# Designing a nanobody against ribosomal RNA small subunit methyltransferase E

The starting design is a nanobody that lays all three CDR loops and part of its framework against the target, ribosomal RNA small subunit methyltransferase E from Clostridia. Every structure and binding outcome here is a computational prediction, and none comes from an experiment.

Target sequence: MPLFFIKETPVAGKVVKITGEDAHHISKVLRYKKGDIIEVSNGISYSGEGIIEEIDNKNNIIKVKIIKEEKDESGFTEITLFQAIPKGQKFDLIVQKNVEIGVKRIVPVFTKRIIPRYEEVKISDKIERWNKIAMEAAKQCKRKDIPLVEKPLNFQQLQEKIKNFDFFLVPWENEKSLTLKQVMNNIKKGEAQKIAIFIGPEGGFDEEEIKNCVEKGAIPLTLGKRILRTETAGFVVSTIMMYELADLGG

Starting nanobody: EVQLVESGGGVVQPGGSLRLSCAASGFTSSSIASYWYRQAAGIERELIASIALSGFTVYVDSVKGRFTISRDNSENTMYLQMNSLRAEDTGLYYCAKLVFRKKTSSEPDPLLLYWGQGTLVTVSS

The predicted pose of the binder on its target:
Amino acid sequence: MPLFFIKETPVAGKVVKITGEDAHHISKVLRYKKGDIIEVSNGISYSGEGIIEEIDNKNNIIKVKIIKEEKDESGFTEITLFQAIPKGQKFDLIVQKNVEIGVKRIVPVFTKRIIPRYEEVKISDKIERWNKIAMEAAKQCKRKDIPLVEKPLNFQQLQEKIKNFDFFLVPWENEKSLTLKQVMNNIKKGEAQKIAIFIGPEGGFDEEEIKNCVEKGAIPLTLGKRILRTETAGFVVSTIMMYELADLGG
Amino acid sequence: EVQLVESGGGVVQPGGSLRLSCAASGFTSSSIASYWYRQAAGIERELIASIALSGFTVYVDSVKGRFTISRDNSENTMYLQMNSLRAEDTGLYYCAKLVFRKKTSSEPDPLLLYWGQGTLVTVSS
Repeated sequence: MPLFFIKETPVAGKVVKITGEDAHHISKVLRYKKGDIIEVSNGISYSGEGIIEEIDNKNNIIKVKIIKEEKDESGFTEITLFQAIPKGQKFDLIVQKNVEIGVKRIVPVFTKRIIPRYEEVKISDKIERWNKIAMEAAKQCKRKDIPLVEKPLNFQQLQEKIKNFDFFLVPWENEKSLTLKQVMNNIKKGEAQKIAIFIGPEGGFDEEEIKNCVEKGAIPLTLGKRILRTETAGFVVSTIMMYELADLGG
Repeated sequence: EVQLVESGGGVVQPGGSLRLSCAASGFTSSSIASYWYRQAAGIERELIASIALSGFTVYVDSVKGRFTISRDNSENTMYLQMNSLRAEDTGLYYCAKLVFRKKTSSEPDPLLLYWGQGTLVTVSS
């Protein structure tokens, strides 16, 4: 049963509209017709099953009557990935894979303090593209909530966010003693609600960055003896955390 | 002059308690992390507990529920309360702090792990 995202909340008896590329996909690629059943989600907490009532190919509109609804009442640990933007085009992959793992929010982080103002248009285009990647990845893996790729933060803005989390973890190669395993064994399962992971750039964190994070409550830790690439580290930590604290692995 | 000085070690019977202290002096900035390690004869030092600036504590399984790490609000003294001591707890106990050392130059502050001298804990009947 294919999944499609809608802006409205699916409520039994309500008729909702699917438009644009999704409407084309349903009618032209999947070749669905009136009476066929699809799954819909508002991308947040409500999903449902719907029967196609009308296909308007001329305007690319499909009307779907909701026959049953479901609310996700998760109170489980939510993982936010703060990811330093790597060189090249690696961020697209980071978004795609961490959506599949189940990360709730992805926050790009600039390694430099200030972005020149004339670059703001390019950043907005990147954010739009990354959120499209997140939505497509969520659809592909049947994830009913669409994770948000947020507006990038500079380092000072990130520091102000640290206190909003129950745990703010920073994998860091110069931490030799405290391991991710030890930290995870000391987090009470079922009680932690907001956990952040901050992954540094290819060159790692500088000393002032780590000092300032720790002063605000961040917990530095090691991932082991080998140094992981920035695009690998986030995926690994997210996988372990989803396995230990959430729904990955059954 | 930067120093960490442990105290409170001694001889105790199984099931007994000890409280170790780690007094820090000469530090100009807060530590990144603070630790207790122990070293039994013939074994490498092992981390047994840590405390973050946030107050989050981590214990290894062998001491969890028996040992408690804490610090005073000045953050100049760190403690390890050891209860229900066992023979395998015998060893040298070290405190350690991970700190950026301030320099007068424009160079980045180097990250250093500072160690105390160790205090001996012997658990025997």

Numbering is sequential along each chain rather than by an antibody scheme. Below, residues numbered up to 125 are the binder's, and higher numbers are the target's.

In CDR2, Phe56 rests on a largely hydrophobic target patch of Phe167, Val183, Asn186, Ile187 and Ile219, with Val58 alongside. The binder's Tyr35 and Tyr37 hydrogen-bond to Glu175 and Ser177. Ile32 in CDR1, Leu53 in CDR2 and Phe100 in CDR3 line the target helix spanning Glu207 to Glu215.

## Leucine 53 to lysine

Leu53 lies against the target's Val214 and Glu215. What does lysine do here?

Predicted affinity rises, and this mutant becomes the baseline. Lys53 keeps both contacts and adds a salt bridge to Glu215, which also gains a hydrogen bond from Ser30. Lysine probably fits because its hydrocarbon stem covers the valine while its charged tip meets the glutamate.

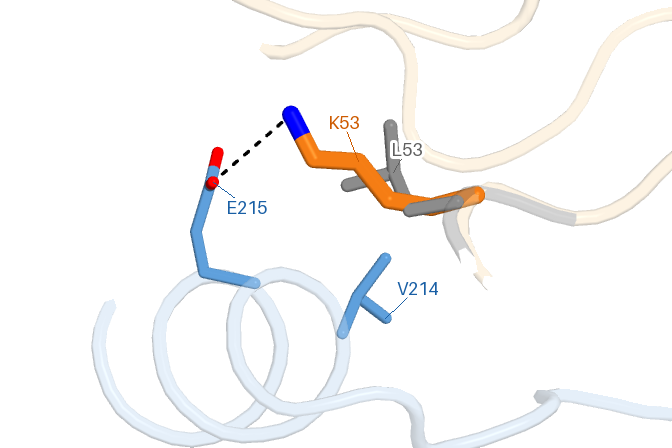
Leucine 53 to lysine, with the old side chain gray, the new one orange, and the target's Val214 and Glu215 blue. Dashes in these pictures mark polar contacts in a single prediction; the discussion ignores those that don't recur across predictions.

## Serine 30 to alanine, alanine 52 to proline

Ser30 hydrogen-bonds to Glu215, and Ala52 grazes Ile219. How do alanine and proline fare in their places?

The mutant ranks far lower, with no reliable binding pose, and the baseline stands. Alanine lacks the bonding hydroxyl and proline may distort CDR2, but their effects cannot be separated.

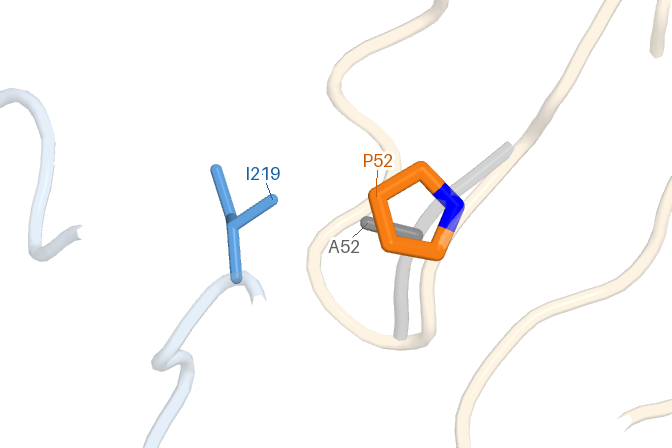
Alanine 52 to proline, overlaid on the earlier pose beside the target's Ile219.

## Serine 31 to proline, threonine 57 to glutamine

Ser31 in CDR1 has no lasting target contact, and Thr57 in CDR2 only brushes Asn186. Does replacing them matter?

It brings a large predicted gain, and both substitutions are kept. Pro31 just reaches Val214, and Gln57 still brushes Asn186. Elsewhere, Ile32 meets Lys211, Asp109 settles against the like-charged Glu207, and Ser30 loses its hydrogen bond. These contacts hardly explain the gain, which may reflect loop shape.

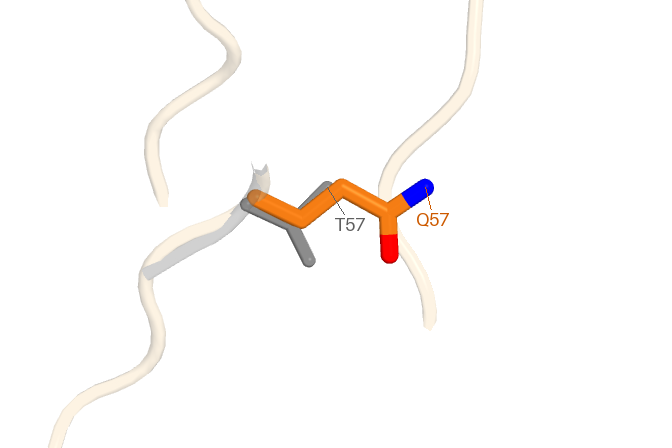
Threonine 57 to glutamine, with no target residue near enough to draw.

## Serine 54 to asparagine, phenylalanine 100 to tyrosine, serine 106 to aspartate

Ser54 in CDR2 touches Gly217. In CDR3, Phe100 contacts Trp172, Glu207 and Lys211, while Ser106 has no steady partner. What follows from changing all three?

The mutant ranks higher and becomes the baseline. Asn54 hydrogen-bonds to the Gly217 backbone, Tyr100 trades Trp172 for Ile210, and Asp106 stays free. Phe56 loses Val183, and Lys102 approaches the like-charged Lys211. The new hydrogen bond may help, though no substitution is isolated.

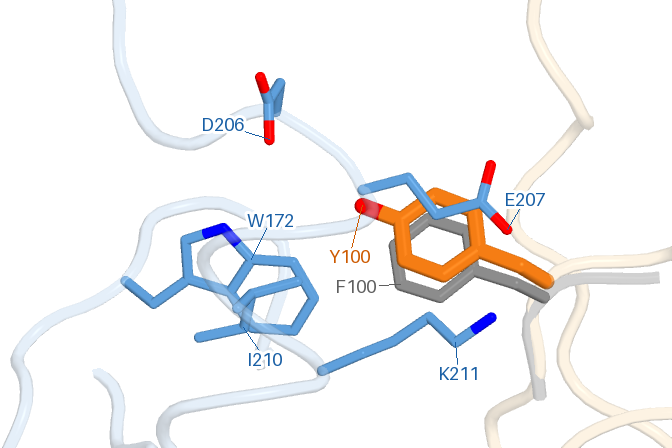
Phenylalanine 100 to tyrosine among the target's Trp172, Glu207, Ile210 and Lys211.

## Serine 105 to glutamate, proline 110 to serine

Neither Ser105 nor Pro110 in CDR3 holds onto the target. How does the complex respond to glutamate and serine?

The pair is predicted to destabilize it greatly and is dropped. Glu105 finds no partner. The Ser110 backbone hydrogen-bonds to Glu207, but Lys53 loses its salt bridge and Ile32 leaves Trp172, suggesting that an altered CDR3 shifts the other loops.

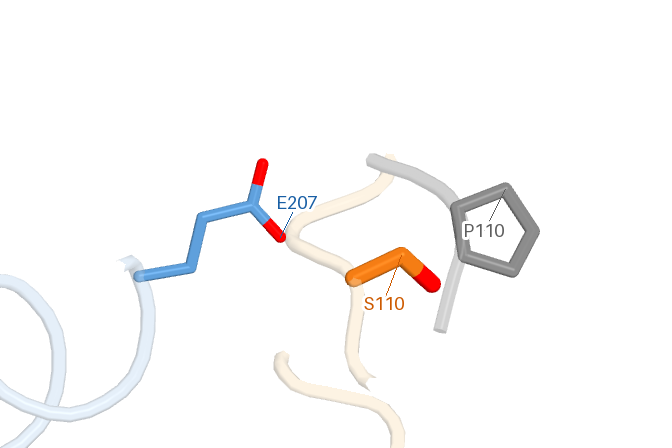
Proline 110 to serine beside the target's Glu207.

## Isoleucine 32 to leucine, serine 34 to glutamate

In CDR1, Ile32 sits against Trp172 and Lys211, while Ser34 makes no steady contact. What do leucine and glutamate bring?

They bring a predicted loss, so the baseline stays. Leu32 adds Val214 and Glu34 remains unengaged, while Tyr100 loses Ile210 and Asp109 no longer rests on Glu207. Looser CDR3 packing may be the cost.

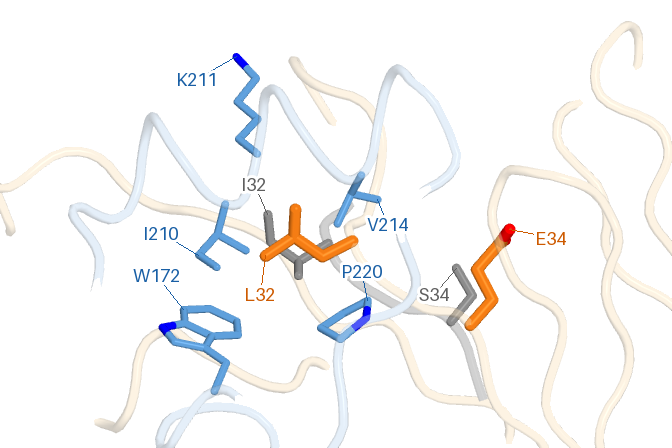
Isoleucine 32 to leucine and serine 34 to glutamate, with the target's Trp172, Lys211 and Val214.

## Isoleucine 32 to leucine, lysine 102 to aspartate, proline 110 to serine

Ile32 touches Trp172 and Lys211, Lys102 in CDR3 lies near that same target lysine, and Pro110 is free. How does this combination, with its charge reversal, rank?

It ranks lower and is set aside. Asp102 makes no steady contact, Leu32 exchanges Trp172 for Val214 and Glu215, and Ser110 hydrogen-bonds to Glu207. Tyr35 loses its hold on Glu175 and Ser177, which may outweigh any relief from repulsion.

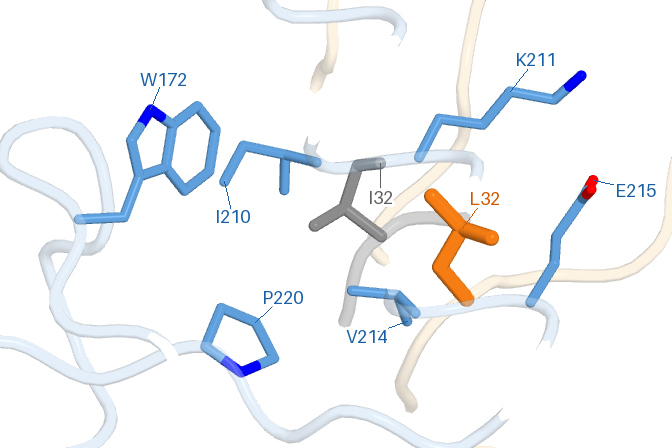
Isoleucine 32 to leucine amid the target's Trp172, Lys211, Val214 and Glu215.

## Glutamine 57 to leucine

Gln57 makes only glancing contact with Asn186. What happens with a nonpolar side chain here?

Predicted affinity falls sharply, no dependable pose emerges, and glutamine stays. So light a contact cannot explain this, but a polar residue may support the shape of CDR2 between Phe56 and Val58.

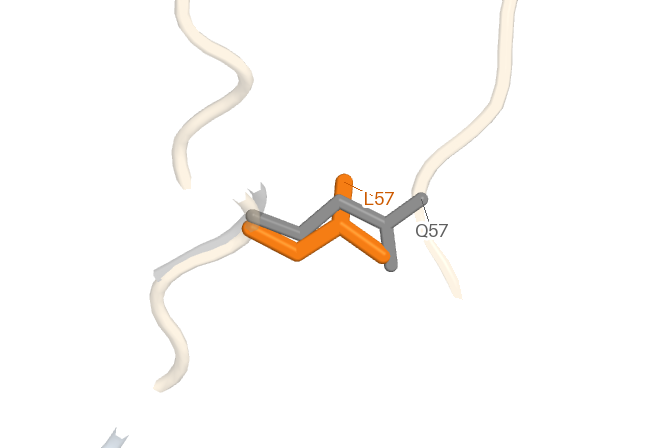
Glutamine 57 to leucine, with no target residue close enough to show.

## Isoleucine 32 to leucine, alanine 33 to valine, proline 110 to serine

Ile32 contacts Trp172 and Lys211, its neighbor Ala33 grazes Glu175, and Pro110 has no partner. Where does this mutant land?

It ranks lower than the baseline, which is retained. Leu32 again swaps Trp172 for Val214 and Glu215, Val33 reaches Pro220, and Ser110 skims Glu207. Lys53 loses Val214 and its salt bridge, a plausible source of the decline.

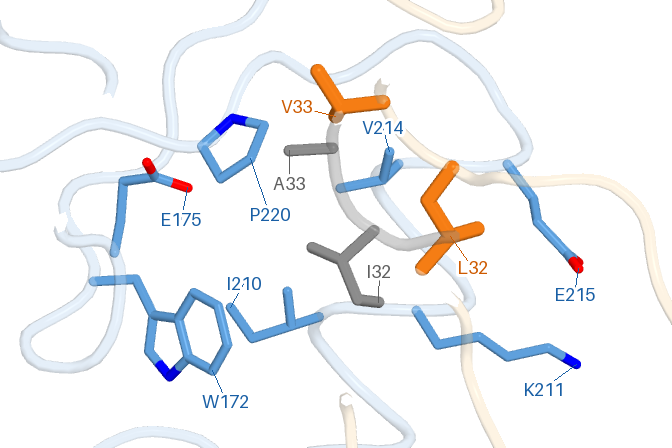
Isoleucine 32 to leucine and alanine 33 to valine, with the target's Trp172, Glu175, Lys211, Val214 and Pro220.

## Alanine 33 to valine

Ala33 lightly touches Glu175. What does valine do on its own?

The predicted loss is large, and alanine remains. Val33 presses against Pro220, while Tyr100 slips off Ile210. The extra bulk may change how the nanobody sits, so an added contact need not be an improvement.

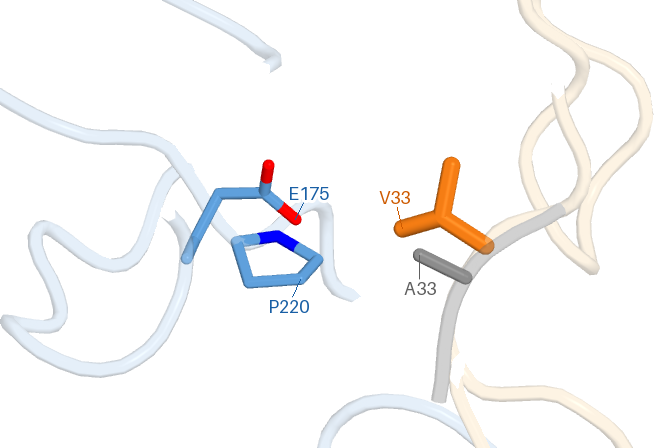
Alanine 33 to valine near the target's Glu175 and Pro220.

## Isoleucine 32 to leucine

Ile32 spans Trp172 and Lys211. How does its isomer leucine fare alone?

It is predicted to be very harmful and is not kept. Leu32 contacts Lys211 and Val214, but both it and Leu98 lose Trp172, and the Lys53 salt bridge breaks. Every Leu32 mutant ranks lower, even the one retaining Trp172, suggesting that isoleucine's branching seats the loops better.

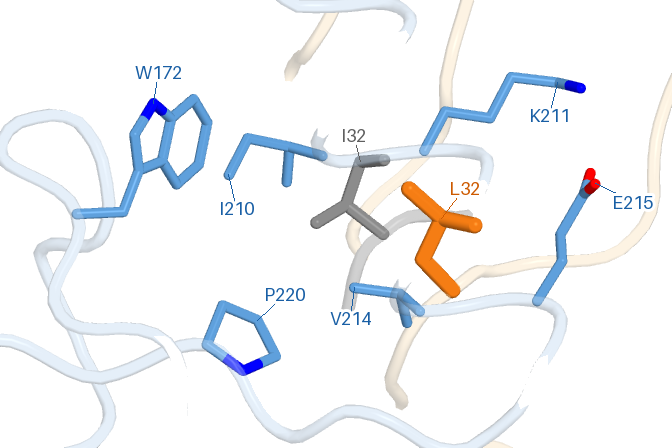
Isoleucine 32 to leucine beside the target's Trp172, Lys211 and Val214.

## Serine 29 to methionine, serine 30 to aspartate, phenylalanine 56 to methionine

In CDR1, Ser29 skims Lys211 and Ser30 skims Glu215, while Phe56 covers Phe167, Asn186, Ile187 and Ile219. What comes of replacing them together?

The mutant ranks far lower, lacks a trustworthy pose and is discarded. Flexible methionine may fill the patch less well than a ring, and Asp30 may repel Glu215, but neither cause is isolated.

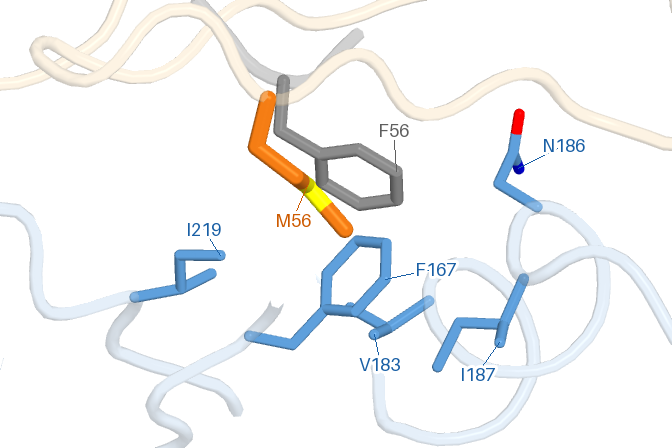
Phenylalanine 56 to methionine with the target's Phe167, Val183, Asn186, Ile187 and Ile219.

## Aspartate 109 to glycine

Asp109 in CDR3 rests against the target's Glu207, and both are negative. What does removing the side chain do?

Predicted affinity falls steeply, so aspartate stays. Gly109 has no lasting target contact. Lost packing or a floppier loop probably costs more than the repulsion does.

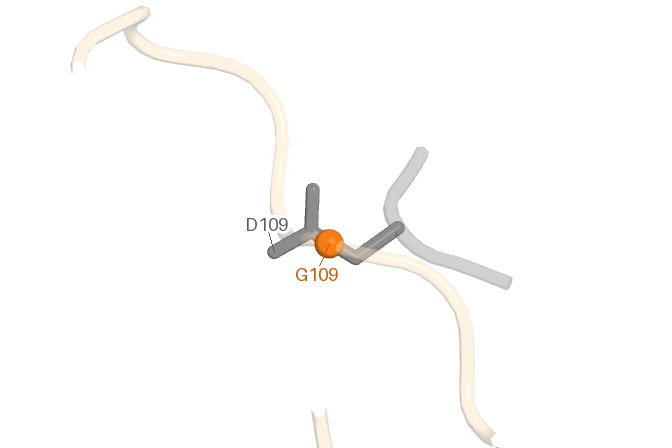
Aspartate 109 to glycine, with the old binder overlaid on the new pose and no target residue near enough to draw.

## Alanine 52 to valine, proline 110 to serine

Ala52 in CDR2 now sits against Ile219, and Pro110 makes no steady contact. How do valine and serine compare?

The result is a predicted loss, leaving the baseline unchanged. Val52 keeps Ile219 and Ser110 brushes Glu207, but Ile32 leaves Trp172 and Lys211 for Val214, and Tyr35 loses its hydrogen bond. Either substitution could be displacing CDR1.

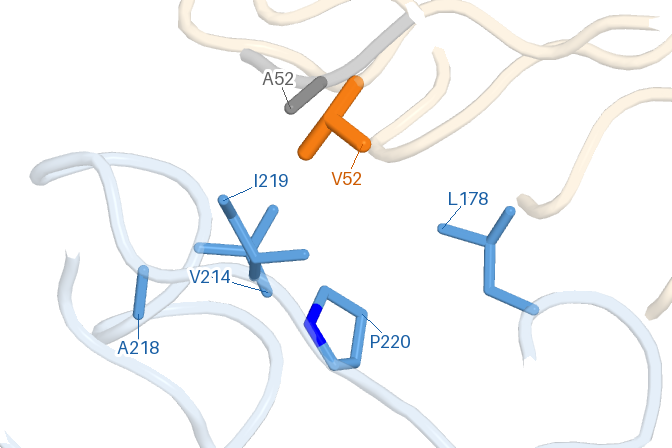
Alanine 52 to valine near the target's Leu178, Val214, Ile219 and Pro220.

## Phenylalanine 56 to valine, glutamine 57 to asparagine

Phe56 occupies the hydrophobic patch, and Gln57 grazes Asn186. What is the effect of shrinking both?

This is predicted to destabilize the complex severely, with no convincing pose, and neither substitution is kept. Valine probably cannot span the patch, although the shorter Asn57 may contribute too.

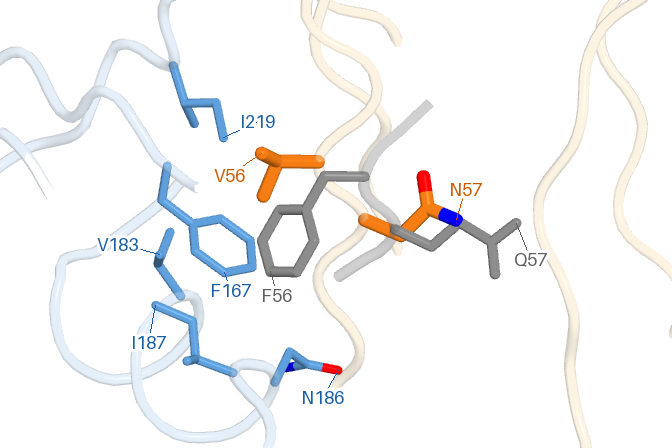
Phenylalanine 56 to valine and glutamine 57 to asparagine, overlaid on the earlier pose with the target's Phe167, Asn186, Ile187 and Ile219.

## The final design and what the target favors

The best design carries leucine 53 to lysine, serine 31 to proline, threonine 57 to glutamine, serine 54 to asparagine, phenylalanine 100 to tyrosine and serine 106 to aspartate. It ranks far higher than the start, and its interface is predicted with moderate confidence.

Final nanobody: EVQLVESGGGVVQPGGSLRLSCAASGFTSSPIASYWYRQAAGIERELIASIAKNGFQVYVDSVKGRFTISRDNSENTMYLQMNSLRAEDTGLYYCAKLVYRKKTSDEPDPLLLYWGQGTLVTVSS

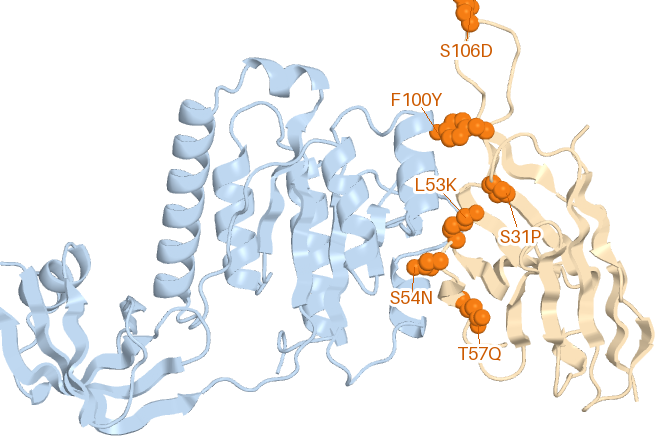
The final complex, with the target pale blue, the binder pale orange and the substituted side chains as orange spheres.

The predictions favor an aromatic Phe56 on the target's hydrophobic patch, supported by Val58. Along the helix, they favor beta-branched Ile32, a positive Lys53 facing Glu215, and a ring at position 100. Tyr35, Tyr37 and Asn54 supply hydrogen bonds to target loops. Pro31, Gln57, Asn54, Tyr100 and Asp106 arrive in groups, so their individual shares of the gain are unknown.

The predictions argue against leucine at 32 or 57, valine at 33 and glycine at 109. Replacing Ala52, Phe56 or Pro110 also looks unfavorable, though only combinations test this. Above all, they disfavor adding a contact or relieving a charge clash at the expense of the packing and polar bonds already in place.